Side-chain swaps in a minibinder against a CBS domain-containing protein

The site on this CBS domain-containing protein posed a problem of mixed chemistry. Its helices and an adjoining loop presented a largely nonpolar surface bordered by acidic and basic residues, so a helical binder had to cover the greasy center while accommodating the charges around it. All structures and outcomes described here were computed, and none was tested experimentally.

Target sequence: MKVKDLPPGRLHSVDPRTSLADVARLMRRQDADSVAVMSEGRLVGIVTERDLVRAIADGVNPQQTGAEVIMSADPATVTADEDVDVVAVKMMALGIRHLPVVDDKGSPIGLLSAGDLIAVLERGRG

Starting binder sequence: MEFSKELREILEEMEKNVEKLDEESKIQFIRLFKGMFEYGYTDEEKLESFKEGARKLLEEAKRRQQ

The two are predicted to dock like this:
Amino acid sequence: MKVKDLPPGRLHSVDPRTSLADVARLMRRQDADSVAVMSEGRLVGIVTERDLVRAIADGVNPQQTGAEVIMSADPATVTADEDVDVVAVKMMALGIRHLPVVDDKGSPIGLLSAGDLIAVLERGRG
Amino acid sequence: MEFSKELREILEEMEKNVEKLDEESKIQFIRLFKGMFEYGYTDEEKLESFKEGARKLLEEAKRRQQ
Repeated sequence: MKVKDLPPGRLHSVDPRTSLADVARLMRRQDADSVAVMSEGRLVGIVTERDLVRAIADGVNPQQTGAEVIMSADPATVTADEDVDVVAVKMMALGIRHLPVVDDKGSPIGLLSAGDLIAVLERGRG
Repeated sequence: MEFSKELREILEEMEKNVEKLDEESKIQFIRLFKGMFEYGYTDEEKLESFKEGARKLLEEAKRRQQ
């Protein structure tokens, strides 16, 4: 089973200066647990719900702090042709729960979460 | 999120071998993956169990490579 065989994950994105409060509102509105950070048409980072929780716990002001301050910069990525089992091992090895999916030009086409993989793999035969 | 060097090496090698597991072993792999992300790494006993499970699956994948 390949990444391209999964239901397409929706790509939600923000600018690097988008406040953490606005990132959280976008996540709630779109029912998303992560967002891509895009600058000048390029993927420059990713922000997850866990990143927001950590920022709040660290005393960050969510109205005054931009996504670029807490994002995972230059994130690892995967392509639609990769096997989902390999992607799952990659997530475990890197200690991450989210991987941007990119096309052959490096342009982001979706976001993949460990939860998405677990759901698909547990349904098994799909 | 610090893994032991040994665990990182096991997982890196598993990345190359997971496609060789049979269906029964892939079910055990899915349980391992799910357990990792549901329980986290704050429990040393569960982390050691995870490492042992990963090692056994890697050995099975390598055996089938023959």

In the starting model, the binder's first helix lay along target V86, V89 and A93, while its second helix presented F29, F33 and F37 to the surface around target M92. Each design was made from, and compared with, the best design so far. Swap positions always refer to the binder.

Swapping E to D at position 15 and V to A at position 18 reduced predicted binding. In the first helix, E15 had touched target V89 and K90, and V18 had covered target D85, V86 and V89. The new design could not be placed reliably on the target. Both replacements were shorter and may have left this surface less well covered.

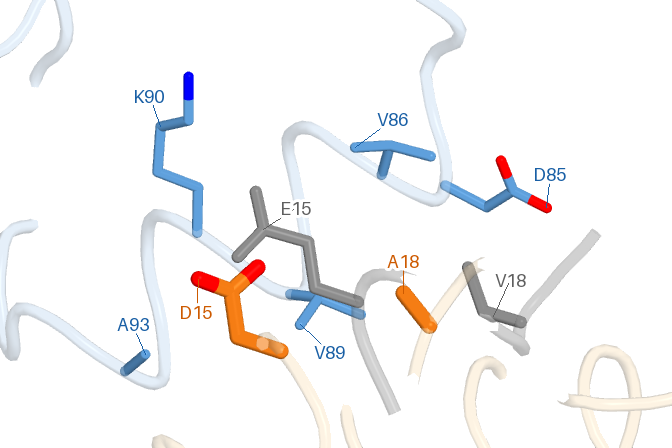
Binder swaps E15D and V18A near target D85, V86, V89 and K90, with old side chains in gray, new ones in orange and target residues in blue. Dashes in these pictures mark polar contacts in a single prediction; the text follows the consensus of the predictions, so the two can differ.

A swap of F to Q at position 29 was expected to hurt binding. The ring had rested against target D85, A88, V89 and M92, a mostly nonpolar group that a polar amide probably suited less well. The resulting binding mode was uncertain.

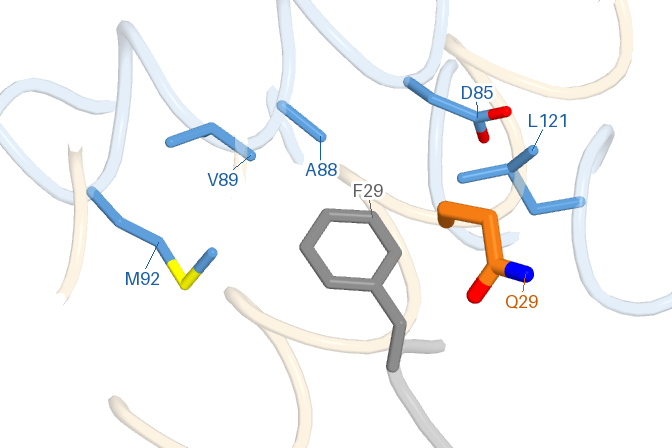
Binder swap F29Q, overlaid on the earlier design's pose, with target D85, A88, V89 and M92.

Combining F to Y at position 29 with M to L at position 36 was predicted to weaken binding. Both original residues had touched target M92 from the second helix. An added hydroxyl or a branched side chain may have fitted poorly there, but without a dependable model neither could be singled out.

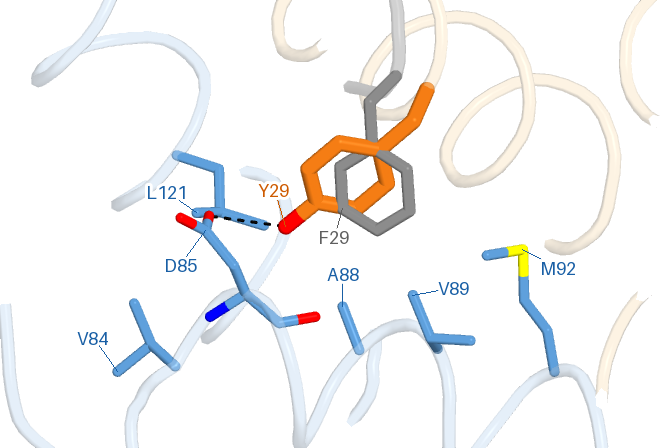
Binder swap F29Y with target D85, A88, V89 and M92.

With F to L at position 3 and E to D at position 15, predicted binding was reduced. F3, in the binder's opening loop, had reached target M92, A93 and G95. Shortening both side chains may have cost contact area, although the new arrangement was unresolved.

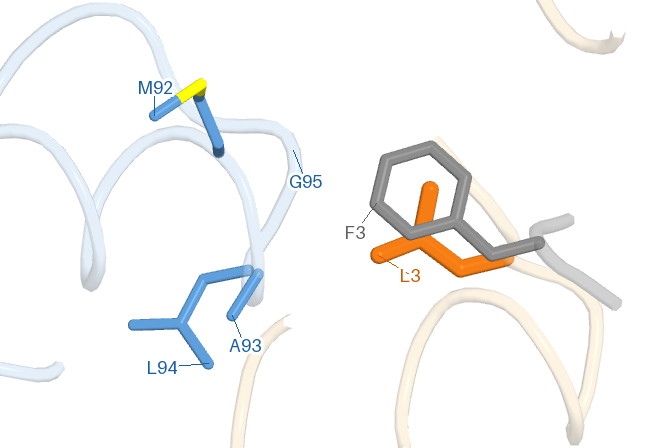
Binder swap F3L with target M92, A93 and G95.

The pairing of L to D at position 11 and F to M at position 33 was expected to hurt, and it left the binder's placement in doubt. L11 had lain against target M92 and A93, an unpromising setting for a carboxylate. F33 had spanned target A88, M91, M92, A114, L117 and I118, which a slender methionine might fill less completely.

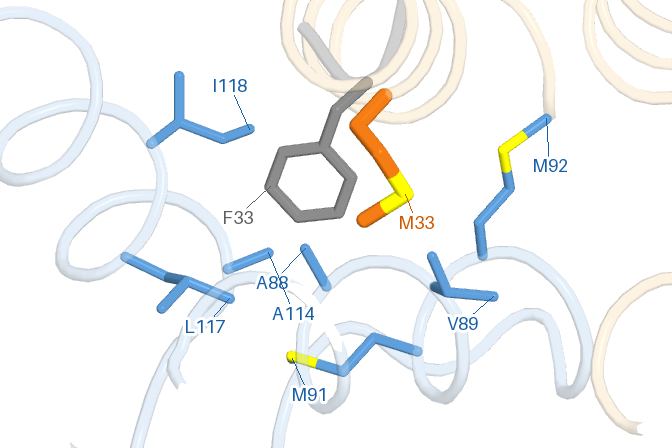
Binder swap F33M with target A88, M91, M92, A114, L117 and I118.

Swapping F to W at position 3 and M to Q at position 14 weakened predicted binding. The first enlarged the ring beside target M92, A93 and G95, and the second made a neighbor of target V89 polar. Either could have contributed, and no trustworthy complex emerged. The starting sequence was still the best design so far.

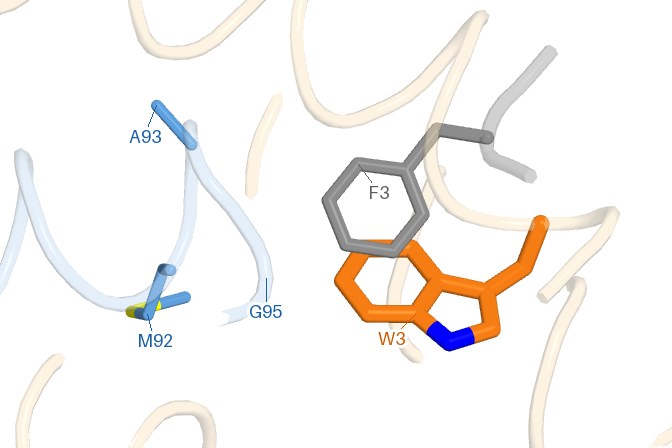
Binder swap F3W with target M92, A93 and G95.

When E to K at position 19 was combined with G to N at position 53, predicted binding improved. E19, in the first helix, had held a negative charge close to target D83. K19 kept the contacts with target D83 and V86 and formed a salt bridge to D83. Turning repulsion into attraction was a plausible explanation, but the swaps were not separated, and position 53, in the third helix, made no steady target contact before or after. Both swaps were carried forward.

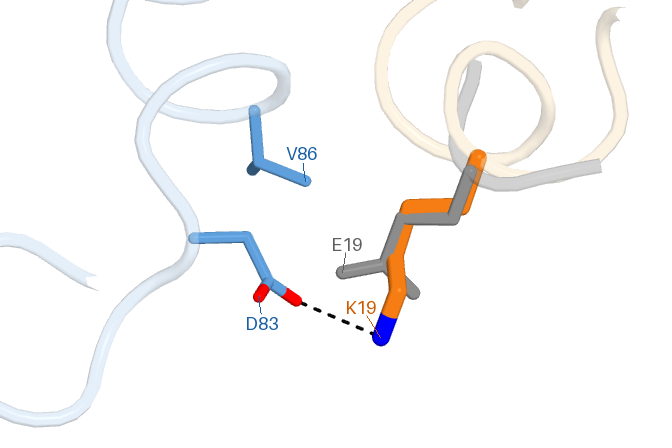
Binder swap E19K with target D83 and V86.

F to R at position 29, together with E to F at position 38, greatly reduced predicted binding. F29 had covered target A88, V89 and M92, whereas E38 had only grazed target I118. Burying an arginine charge there would probably be costly, though the unreliable model could not exclude a role for F38.

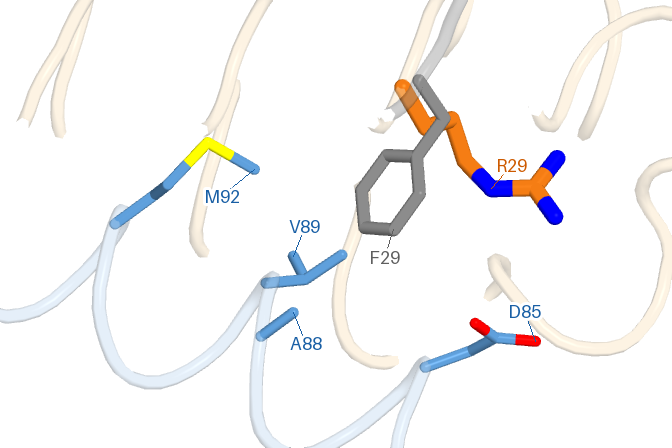
Binder swap F29R with target D85, A88, V89 and M92.

Swapping F to W at position 29 and M to E at position 36 was expected to hurt severely. This introduced a bulkier ring where F29 had met target A88, V89 and M92, and a charge where M36 had met target M92. Crowding or charge burial might explain the failure to find a clear binding mode.

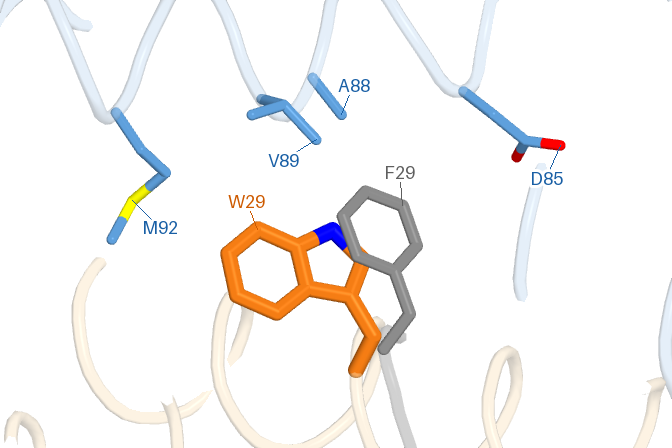
Binder swap F29W with target D85, A88, V89 and M92.

On its own, F to P at position 29 was predicted to weaken binding greatly, and it gave no dependable placement. Proline removed the ring that had covered target A88, V89 and M92. Lacking a backbone amide hydrogen, it may also have disrupted the second helix.

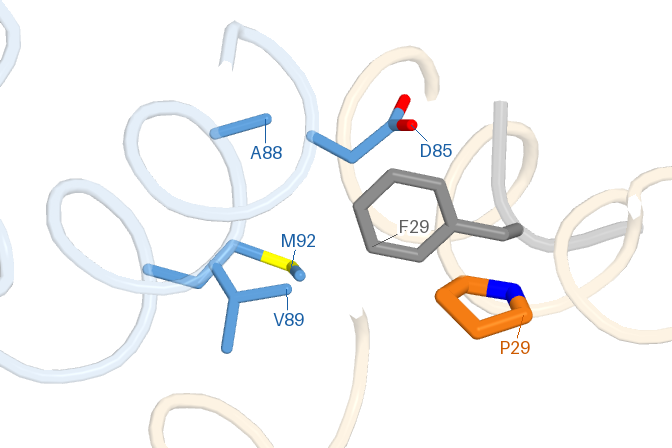
Binder swap F29P with target D85, A88, V89 and M92.

A large drop in predicted binding followed the swap of K to F at position 34. This second-helix lysine had lain against target I118 and formed a salt bridge with target E122. Phenylalanine could not pair with that charge, which may explain the result, although its own contacts were uncertain.

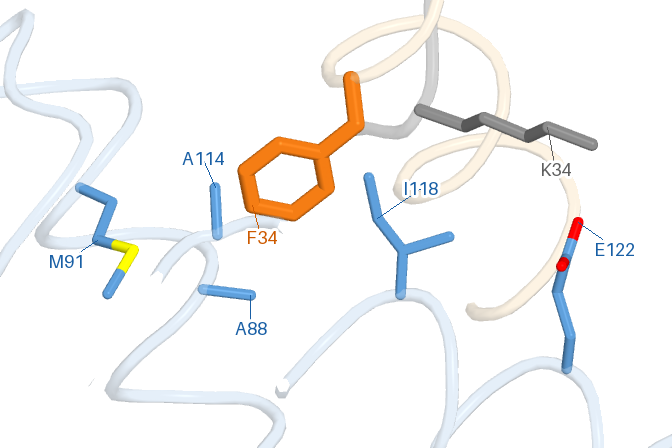
Binder swap K34F, overlaid on the earlier design's pose, with target I118 and E122.

The swap of F to V at position 37 was predicted to strengthen binding. F37 had contacted target M91, M92, I96, R97 and A114. V37 kept only R97 and A114, including a backbone hydrogen bond to R97. However, binder L32 now reached target M92, and binder Y41 reached target M92 and G95. The smaller side chain may have let its neighbors settle closer. V37 became part of the best design so far.

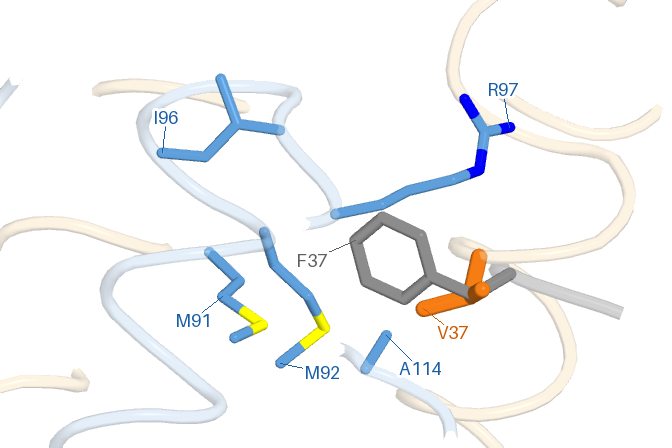
Binder swap F37V with target M91, M92, I96, R97 and A114.

Adding E to M at position 15 and M to F at position 36 improved predicted binding. M15 gave up the glutamate's salt bridge with target K90 but stayed against target V86 and K90 and added V89. Whereas M36 had touched only target M92, F36 reached M91, M92, G95, I96 and R97 and made a backbone hydrogen bond to R97, taking over much of the surface once covered by F37.

Elsewhere, binder Y41 shifted its hydrogen bond from the backbone of target I96 to that of M92, binder F50 contacted target M92, and binder I30 contacted target E122. Broader nonpolar coverage probably helped, though neither swap could be credited alone. Both were kept.

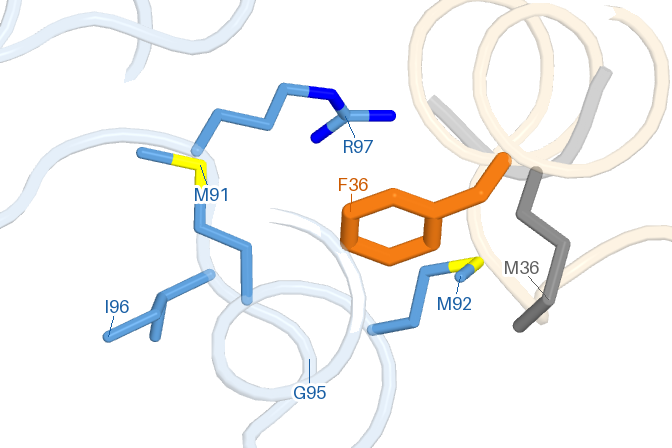
Binder swap M36F with target M91, M92, G95, I96 and R97.

Predicted binding was reduced by Y to M at position 41 with E to T at position 44. Y41, in the loop after the second helix, had covered target M92 and G95 and hydrogen bonded to the M92 backbone. M41 merely brushed M92. Position 44 made no steady target contact in either form, so the lost tyrosine was the likelier cause.

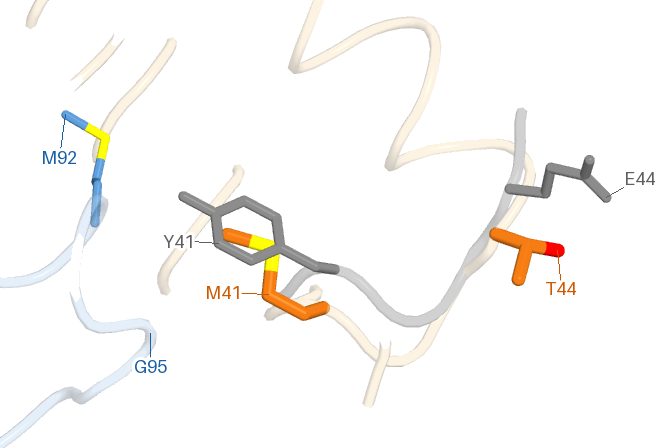
Binder swaps Y41M and E44T with target M92 and G95.

L to N at position 32 and Y to F at position 41 left predicted binding essentially unchanged. N32 lost the leucine's contact with target M92. F41 stayed against M92 but gave up G95 and the hydrogen bond, suggesting that the ring mattered more than its hydroxyl. Neither swap was kept.

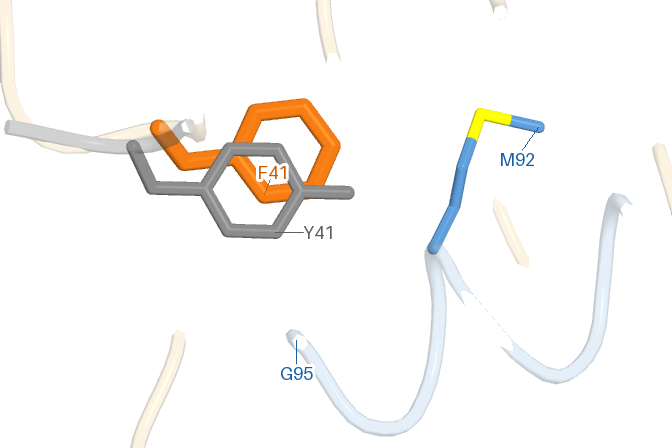
Binder swap Y41F with target M92 and G95.

Swapping Q to R at position 28 and E to T at position 44 made no appreciable difference to predicted binding. Neither position engaged the target steadily before or after, and the swaps were not retained. The apparent tolerance of T44 pointed again to position 41 as the source of the earlier loss.

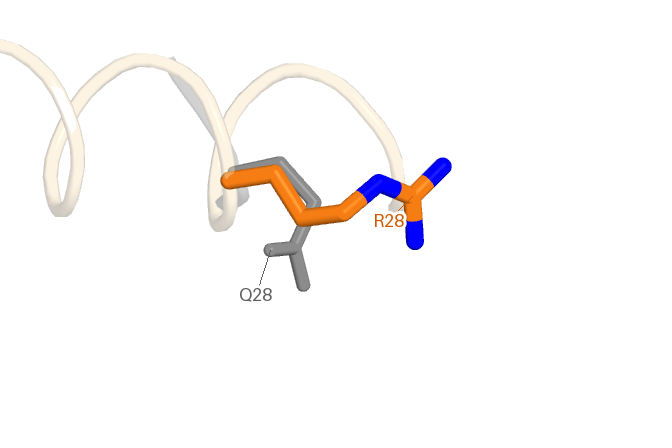
Binder swap Q28R, with no target residue close enough to be drawn.

Y to M at position 41, this time with D to G at position 43, was expected to hurt binding. M41 kept none of the tyrosine's contacts with target M92 and G95, and binder I30 lost target E122. Position 43 had no steady target contact, although glycine might have loosened the loop.

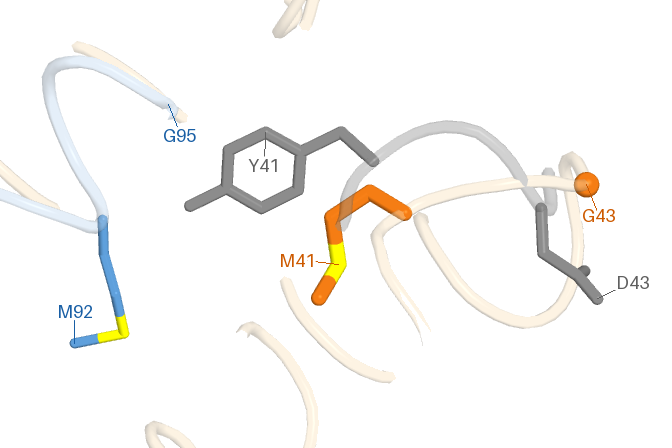
Binder swaps Y41M and D43G with target M92 and G95.

The combination of L to R at position 11 and Y to N at position 41 sharply reduced predicted binding. L11 had covered target V89, M92 and A93, whereas R11 retained only A93, hydrogen bonding to its backbone. N41 left target M92 and G95 and only skimmed target R50. The new hydrogen bond apparently could not offset the nonpolar contact lost around M92.

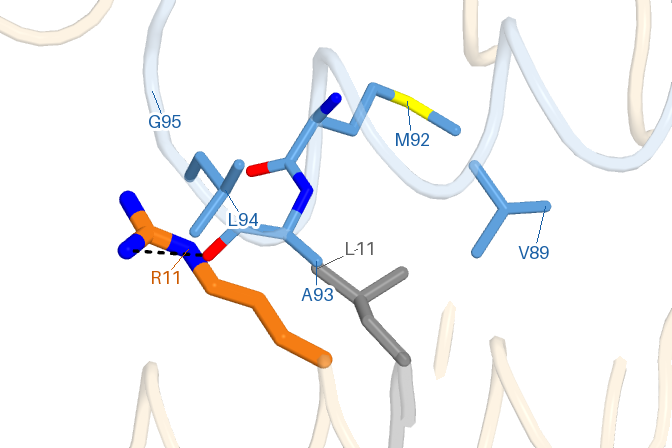
Binder swap L11R with target V89, M92 and A93.

Swapping L to M at position 32 and K to Y at position 34 was predicted to weaken binding. M32 preserved the contact with target M92, and Y34 preserved that with target I118, but the salt bridge to target E122 disappeared. Binder I27 and I30 also lost target R125 and E122, respectively, while binder F3 gained target L94. As with F34, the missing positive charge was a plausible cause.

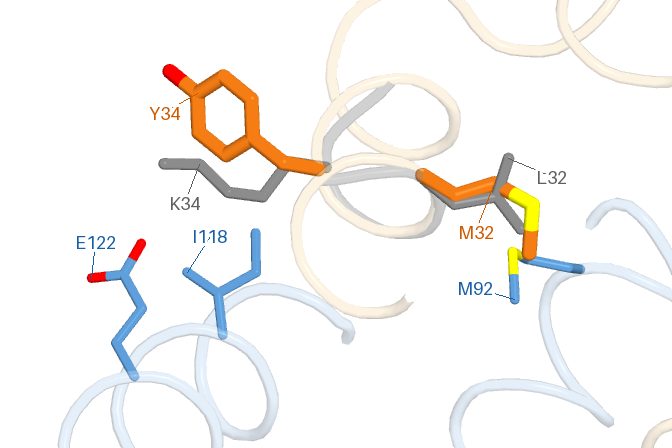
Binder swaps K34Y and L32M with target M92, I118 and E122.

The best design overall carried M15, K19, F36, V37 and N53. Its predicted binding was greatly improved over the start, and its interface was modelled with confidence.

Final binder sequence: MEFSKELREILEEMMKNVKKLDEESKIQFIRLFKGFVEYGYTDEEKLESFKENARKLLEEAKRRQQ

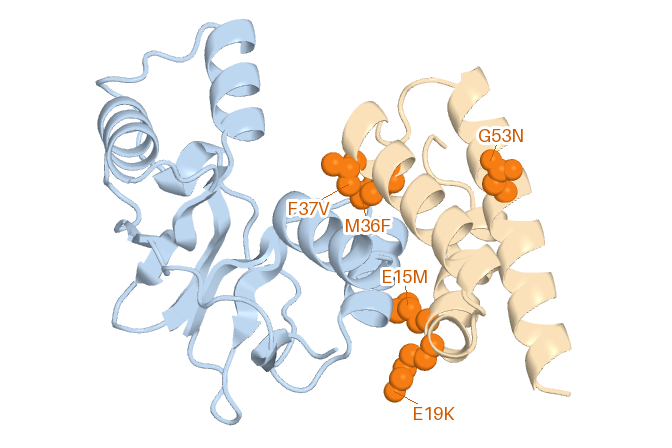
The final complex, with the target in pale blue, the binder in pale orange and side chains that differ from the start as orange spheres.

The predictions favored broad nonpolar coverage of target V89, M92 and their neighbors. Binder L11, M14, M15 and V18 supplied it from the first helix, and F29 and F33 from the second, with no replacement tried for F29 matching phenylalanine. Near the target loop from G95 to R97, they favored a large ring at position 36, a small side chain at 37 and an aromatic residue at 41. At the border, they favored lysine at 34, opposite target E122, and more tentatively at 19, where the final model retained contact with target D83 but not the salt bridge.

The predictions argued against charged residues at positions 11, 29 and 36, shortened side chains at 15 and 18, proline in the second helix, and loss of the charge at 34 or the ring at 41. Much of this evidence came from paired swaps, so it applied more firmly to the combinations than to any single residue.